Side chains at the interface of a minibinder and a bacterial VOC domain-containing protein

The starting design is a 64-residue minibinder with three helices, the second and third of which lie against the target, a bacterial VOC domain-containing protein.

Target sequence: MQIRHVIIKVDDQDKALAFYTSVLGFRKSQDRPGRVRWLTVASPRGPKGVELVLESNAHAPARASQKALYDAVFPAAILSTKDIAAEYQRLKGLGVKFRGKPKKMGSSTFVFFDDTCGNYIVLLQSEP

Starting binder: GFAELIANSPSPEAAMATLMSEGRQAFLLVLNNGDSLDPEVRRRNERLARDVSAFLKEFMRDDQ

Predicted structure:
């Protein structure tokens, strides 16, 4: 048994694909066109076989809930990096909007960024 | 409540994950059910969601 798909709701799948690939550095994995577009990305840094599903929030209740969570600054997901200082500078240089600077809490360092798709994302480094 | 979530977390990563999940759950419970909730249940969840949101906003506040 293996973790396969994790879902992030997005307002525009083409915009989300561009952000998650060209800006964050994920690779497009699956893209099946249709009435419901199946769009996934995967990290080249692993783990193998795990994909992030960029799922449309076109359903009206999902859109309303996602906007409300975003406005109240409830992040949608945690993504990790081995070097948060380097990743912060790289992403900031690409125009990513962060909420504050990387901030240490115990052995972990956190910063929030706006994925431009209706979400705040937590970027985490759990160890130096 | 909020203070208990922080105090009972075994690590900073666990604290962040718990605040995200409990805060979102409390927020969505009120959002999706509104006036059909028992008034005490509604008030408790509104306070939890507000306290978590305020913490996250302040924790990640821009500074120099």
């Amino acid at each position: 048994m293996q973790i396969r798909h994790v879902i992030i709701k997005v307002d525009d799948q083409d915009k989300a694909l561009a952000f998650y690939t060209s800006v964050l550095g994920f690779r497009k994995s699956q893209d099946r066109p249709g009435r419901v577009r199946w769009l996934t990305v995967a990290s080249p840094r692993g783990p193998k076989g795990v994909e992030l599903v960029l799922e449309s929030n076109a359903h009206a209740p999902a859109r309303a809930s996602q906007k409300a969570l975003y406005d109240a600054v409830f992040p949608a997901a945690i993504l990790s990096t081995k070097d948060i200082a380097a990743e912060y500078q790289r992403l900031k240089g690409l125009g990513v909007k962060f909420r504050g600077k990387p901030k240490k809490m115990g052995s972990s360092t956190f910063v929030f960024f706006d994925d431009t798709c209706g979400n705040y994302i937590v970027l985490l480094q759990s160890e130096p | 409540g909020f203070a208990e979530l922080i105090a009972n977390s075994p690590s900073p990563e666990a604290a962040m994950a718990t605040l995200m999940s409990e805060g979102r759950q409390a927020f969505l419970l009120v959002l999706n059910n509104g006036d059909s909730l028992d008034p005490e249940v509604r008030r408790r969840n509104e306070r939890l969601a507000r306290d978590v949101s305020a913490f996250l906003k302040e924790f990640m506040r821009d500074d120099q």

Along helix 2, binder P12, E13, M16 and M20 cover a largely hydrophobic patch that includes target M105, F110, F112 and L124, while binder R24 and F27 meet target L69 and F74. Helix 3 runs back past target F74 and brings binder L56, F59 and M60 to the strand carrying target F110 and F112.

All structures and outcomes here are computed predictions, untested by experiment. Each trial makes substitutions in the best design so far, called the parent sequence.

Trial 1 is P12Y+L28E, both in helix 2. Binder P12 rests on target M105, G106 and F110, and binder L28 on target L69. The variant is predicted to underperform the parent sequence in binding. The glutamate still reaches target L69, but the tyrosine keeps only target M105, and binder M16 and M20 lose some packing. A bulky ring may fit poorly, or a charge may be unwelcome beside leucine; the pair cannot separate these effects.

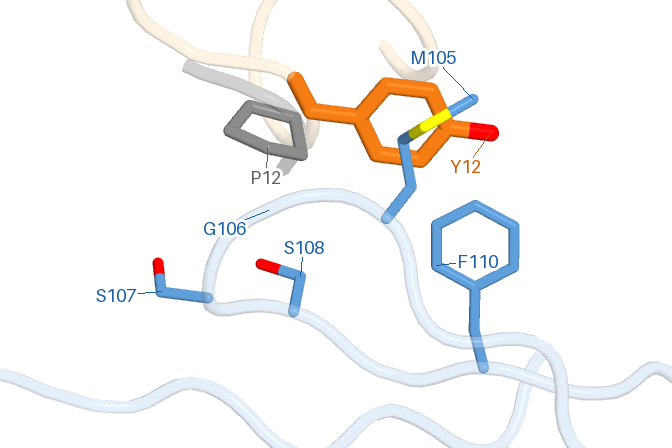
P12Y near target M105, G106 and F110, with the old side chain gray, the new one orange and target residues blue. These views use one predicted model apiece and draw its polar contacts as dashes; the discussion ignores those that don't recur across predictions.

Trial 2 is G23W+L31N. In helix 2, binder G23 grazes target F74, and binder L31 lies against target S65. Predicted binding is far worse than that of the parent sequence. The variant cannot be placed reliably on the target, so its contacts are unknown. One possibility is that tryptophan needs room that a glycine site does not offer.

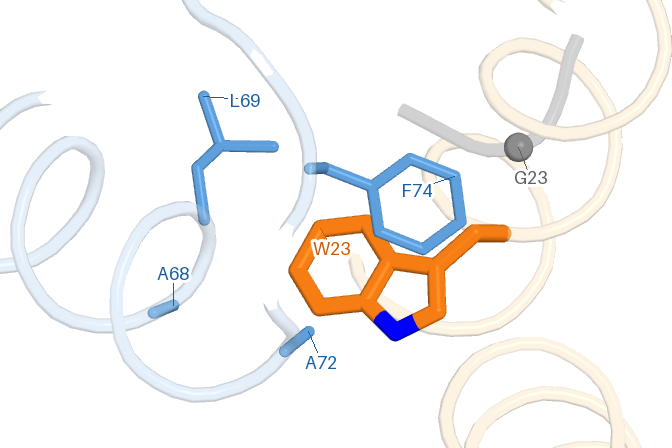
G23W with target A68, L69, A72 and F74.

Trial 3 makes P12F alone, replacing the proline that touches target M105, G106 and F110. Against the parent sequence, it loses heavily on predicted affinity. The ring reaches target I78, S108, F110, V122 and L124, but binder E13 leaves target L124 and binder M16 leaves target F110 and F112. As with tyrosine, an aromatic side chain here seems to displace its neighbours.

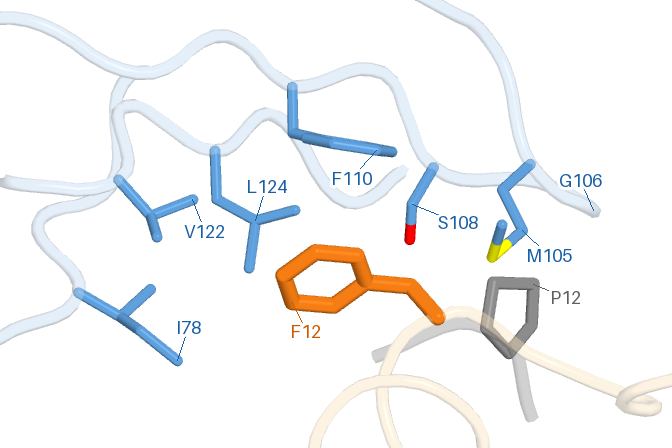
P12F among target I78, M105, F110, V122 and L124.

Trial 4 is S9A, at a binder loop residue with no lasting target contact. The modelled interaction is about as strong as before, and the parent sequence is retained. Alanine also stays clear of the target, which probably explains the tie, although binder D62 loses its hydrogen bond to the backbone of target G100.

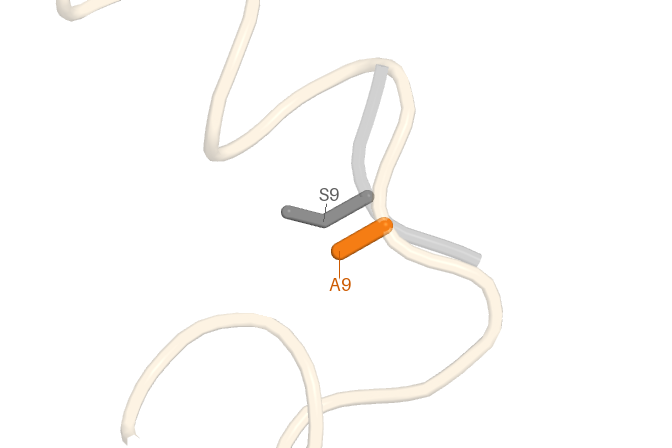
S9A, with no target residue near enough to draw.

Trial 5 is F59R+D63Q. Binder F59, in helix 3, packs against target K103, M105 and F110, and its backbone hydrogen-bonds to that lysine; binder D63, in the tail, brushes target K101. The variant is expected to bind far less well than the parent sequence. No dependable bound arrangement emerges. Putting a charge where a ring covered hydrophobic surface is the likelier cause, though it is not tested alone.

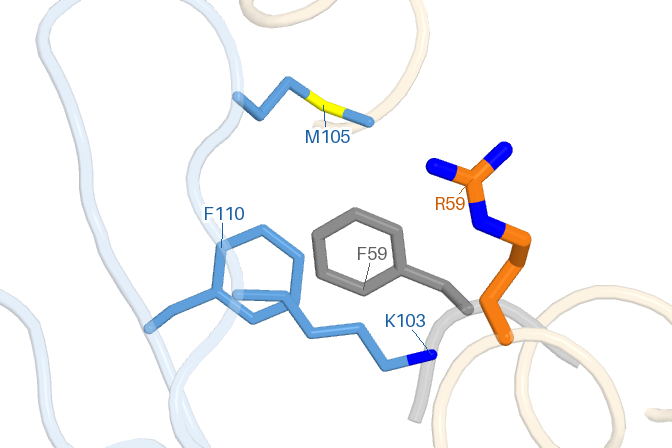
F59R with target K103, M105 and F110.

Trial 6 is A17P+R61K. Binder A17 in helix 2 and R61 in the tail make only glancing contact, with target I78 and G100 respectively. Computed binding is much worse than that of the parent sequence. The proline has no stable target contact, the lysine skims target G100 and K103, and binder P12 and E13 lose packing. Proline lacks the amide hydrogen a helix uses, so it may distort this end of helix 2.

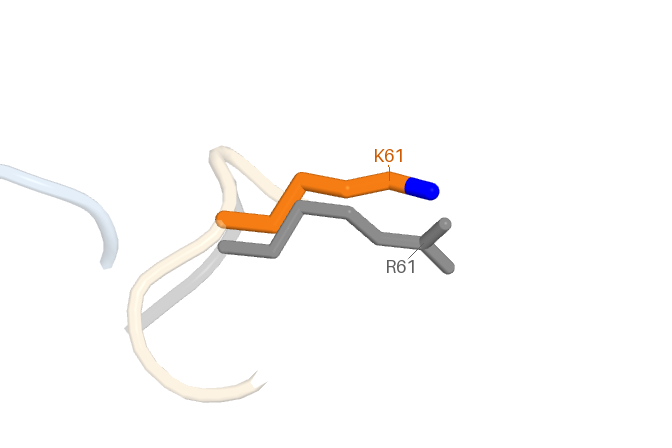
R61K, with no target residue within drawing range.

Trial 7 is M20V+L56I. Binder M20 spans target P75, A77, I78 and V122, while binder L56 touches target F112. The variant wins on predicted affinity and becomes the parent sequence. Valine keeps only target P75, but isoleucine meets target V73, P75 and F112. Binder F59 also gains target F112, and binder M60 gains target V73. The two beta-branched side chains may let helix 3 seat more closely, though neither can be credited alone.

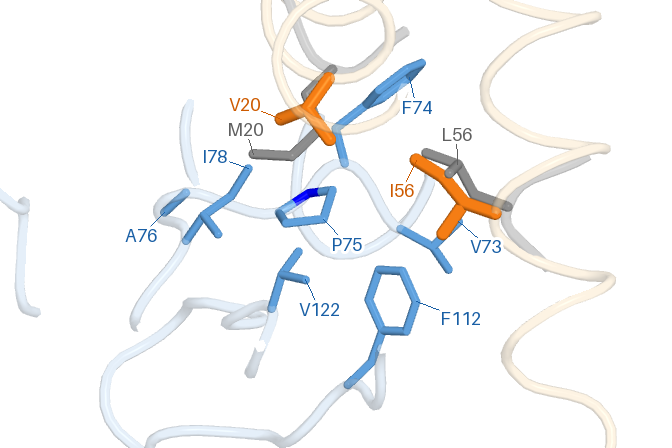
M20V+L56I with target V73, P75, I78, F112 and V122.

Trial 8 is A3Y+V20I. Binder A3, in helix 1, has no consistent target contact, and binder V20 sits on target P75. The substitutions make the predicted interaction stronger, and both are carried forward. Isoleucine still touches only target P75, and tyrosine finds no steady partner, so the contacts do not explain the gain. Isoleucine suits a helix better than valine does, which may contribute.

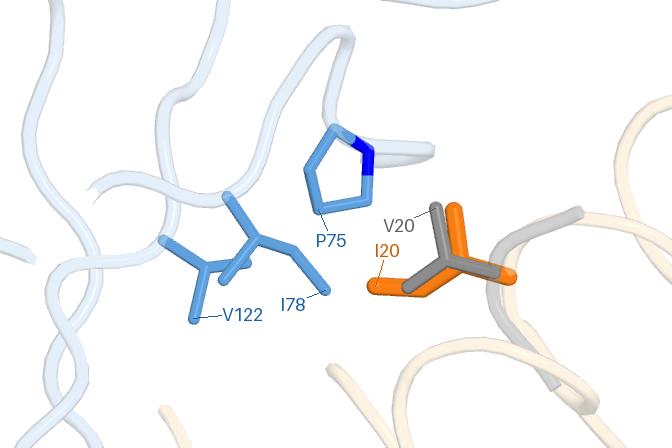
V20I with target P75, I78 and V122.

Trial 9 is F27M+M60R. Binder F27 lies among target A68, L69, A72 and F74. Binder M60 contacts target V73, R99, F112 and Y120 and shares a backbone hydrogen bond with target G100. The variant is predicted to fall far short of the parent sequence in binding. Methionine keeps the ring's partners, whereas arginine only grazes target R99 and G100. Lost hydrophobic packing at position 60, with a positive charge brought near target R99, is the likelier explanation.

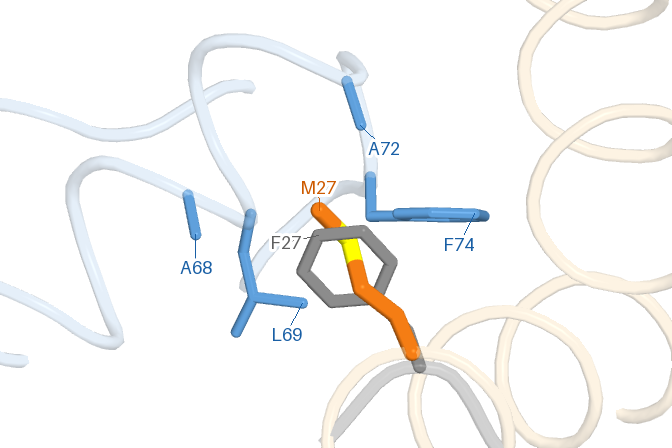
F27M with target A68, L69, A72 and F74.

Trial 10 is L31F, at a leucine that now lightly touches target S65 and A68. Modelled binding is worse than that of the parent sequence. The ring packs against target A64, S65 and A68, but binder F59 loses target F112, and binder M60 loses target V73 and its bond to target G100. Added bulk at one end of the interface may loosen the other.

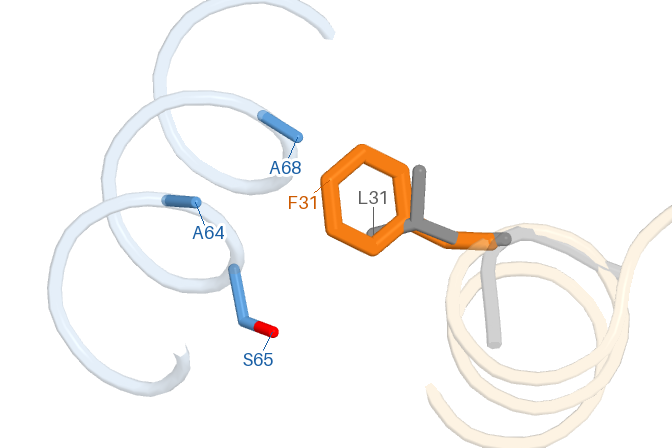
L31F with target A64, S65 and A68.

Trial 11 is I56T, replacing the isoleucine that rests on target V73 and F112. Against the parent sequence, it loses on computed affinity. Threonine keeps both partners and adds a hydrogen bond to the backbone of target V73, yet binder F59 and M60 suffer the same losses as in trial 10. The bond apparently cannot compensate for a smaller, more polar side chain in hydrophobic surroundings.

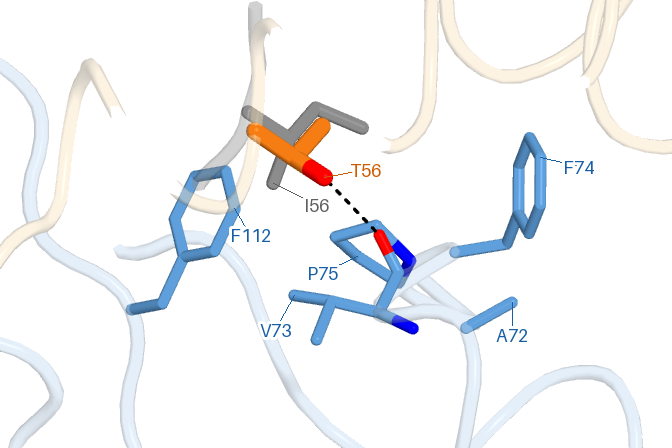
I56T with target V73, F74, P75 and F112.

Trial 12 is L31A+R61G. Binder L31 skims target S65 and A68, and the backbone of binder R61 hydrogen-bonds to target K103. Relative to the parent sequence, the expected interaction is much weaker. Alanine makes no lasting contact. The glycine backbone bonds to target R99, and the tail gains backbone bonds to target F98 and G100 and a salt bridge to target R99. Meanwhile binder I56, F59 and M60 each lose packing, suggesting that a more flexible tail rearranges at the expense of helix 3.

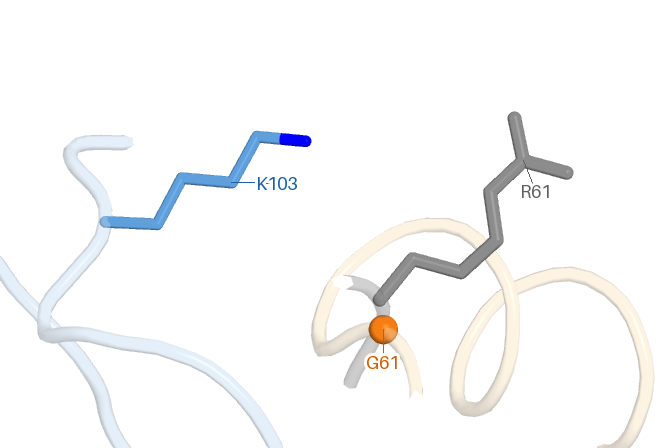
R61G with target K103.

Trial 13 is E58D, at a helix 3 glutamate without a steady target contact. The variant is predicted to outperform the parent sequence in binding and takes its place. Aspartate only brushes target K103. The shorter acid may place its charge more favorably near that lysine, but so light a contact does not establish the reason.

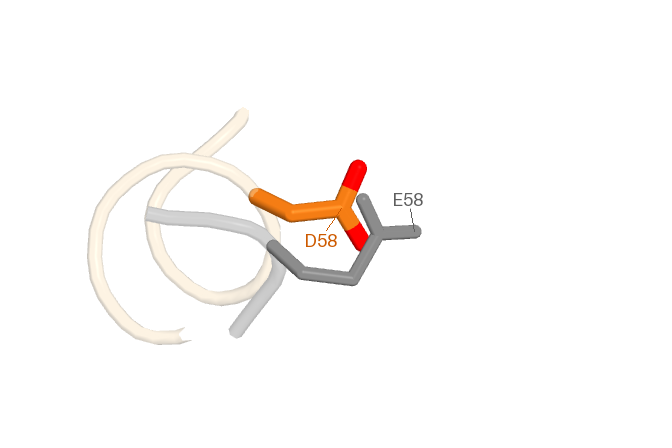
E58D, with no target residue close enough to appear.

Trial 14 is N45K+D58E, both in helix 3. Binder N45 has no regular target contact, and binder D58 just reaches target K103. Predicted binding is worse than that of the parent sequence. The new lysine stays off the target, and the glutamate's backbone bonds to target K103. Binder Y3 and I6, which pack against target M105 in the parent sequence, lose that contact. This fits a preference for aspartate at position 58, although N45K may share responsibility.

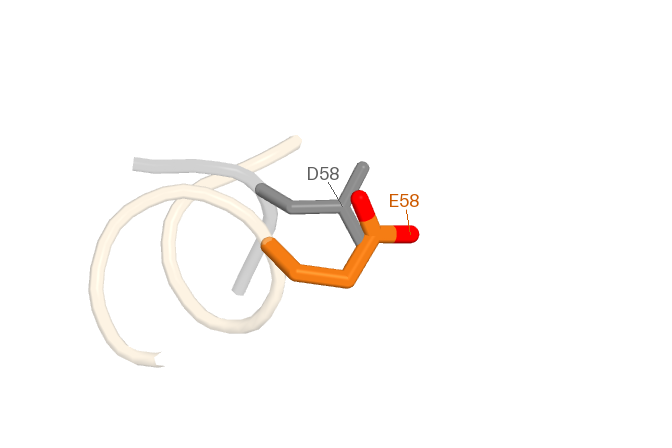
D58E, with no target residue near enough to show.

Trial 15 is E13I+K57L. Binder E13 packs against target L124 and hydrogen-bonds to target S126, while binder K57 leans on target V73. Against the parent sequence, the variant loses by a wide margin on modelled affinity. Its position on the target is uncertain, leaving no contacts to interpret. Isoleucine cannot make the glutamate's hydrogen bond, and both sites may need polar tips facing water.

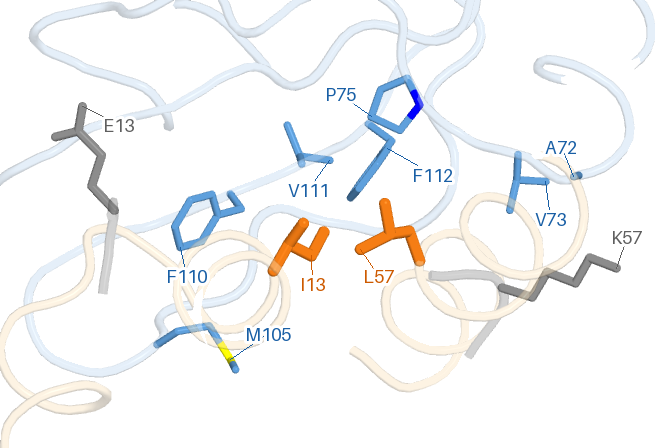
E13I+K57L laid onto the pose of the parent sequence, with target A72, V73, M105, F110 and F112.

Trial 16 is R24K+I56F. Binder R24 lies on target L69 and F74 and bonds to the backbone of target P75; binder I56 touches target V73, F74 and F112. The predicted interaction is weaker than that of the parent sequence. Lysine preserves the arginine's contacts and phenylalanine adds target P75, but binder F59 loses target F112, and binder Y3 and I6 leave target M105. The larger ring may crowd its neighbours, though R24K could also matter.

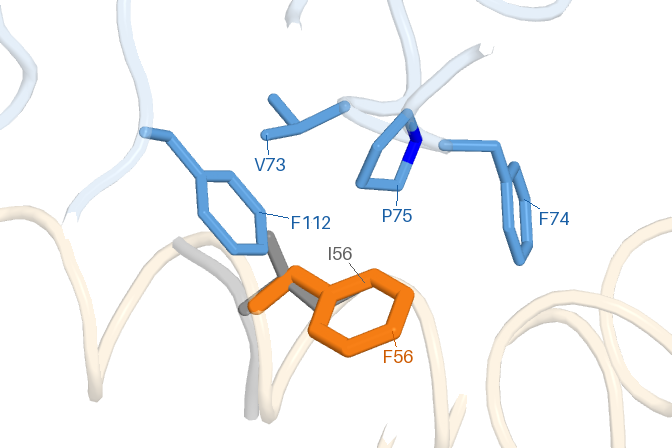
I56F with target V73, F74, P75 and F112.

The best design is the one from trial 13, carrying A3Y+M20I+L56I+E58D relative to the start. It is predicted to bind far better than the starting design, and its interface is modelled with confidence.

Final binder: GFYELIANSPSPEAAMATLISEGRQAFLLVLNNGDSLDPEVRRRNERLARDVSAFIKDFMRDDQ

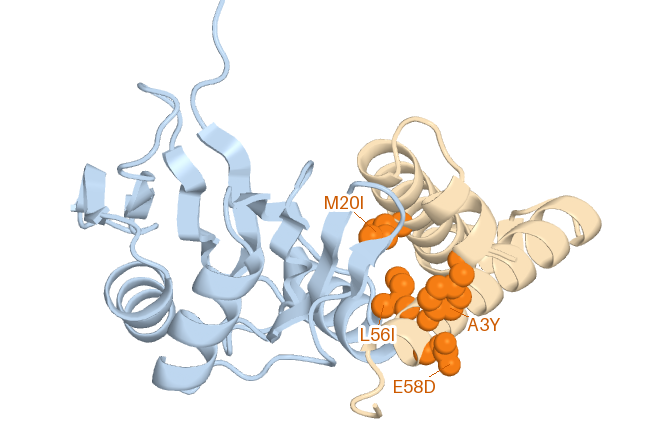
The final complex, with the target pale blue, the binder pale orange and side chains that differ from the start as orange spheres.

The predictions favor a closely fitted hydrophobic face on helix 3: binder I56 against target V73, F74 and F112, aromatic F59 over target M105, F110 and F112, and flexible, uncharged M60 reaching target F112 and Y120. On helix 2 they favor compact P12 by target M105 and a branched hydrophobic residue at position 20 on target P75. The best design also keeps binder F27 and R24 on target L69 and F74, and hydrogen bonds from binder E13, R24 and S53. At the margins, aspartate is preferred to glutamate at position 58, while Y3 arrives together with I20, so its own contribution is unknown.

The predictions disfavor aromatic rings at binder positions 12 and 31, and threonine at 56. With less certainty, because the substitutions come in pairs, they also disfavor bulk at 23 and 56, arginine at 59 or 60, proline at 17, glycine at 61 and hydrophobic replacements for E13 and K57. On this target, a new contact seldom improves predicted binding if it costs the packing of binder F59 and M60.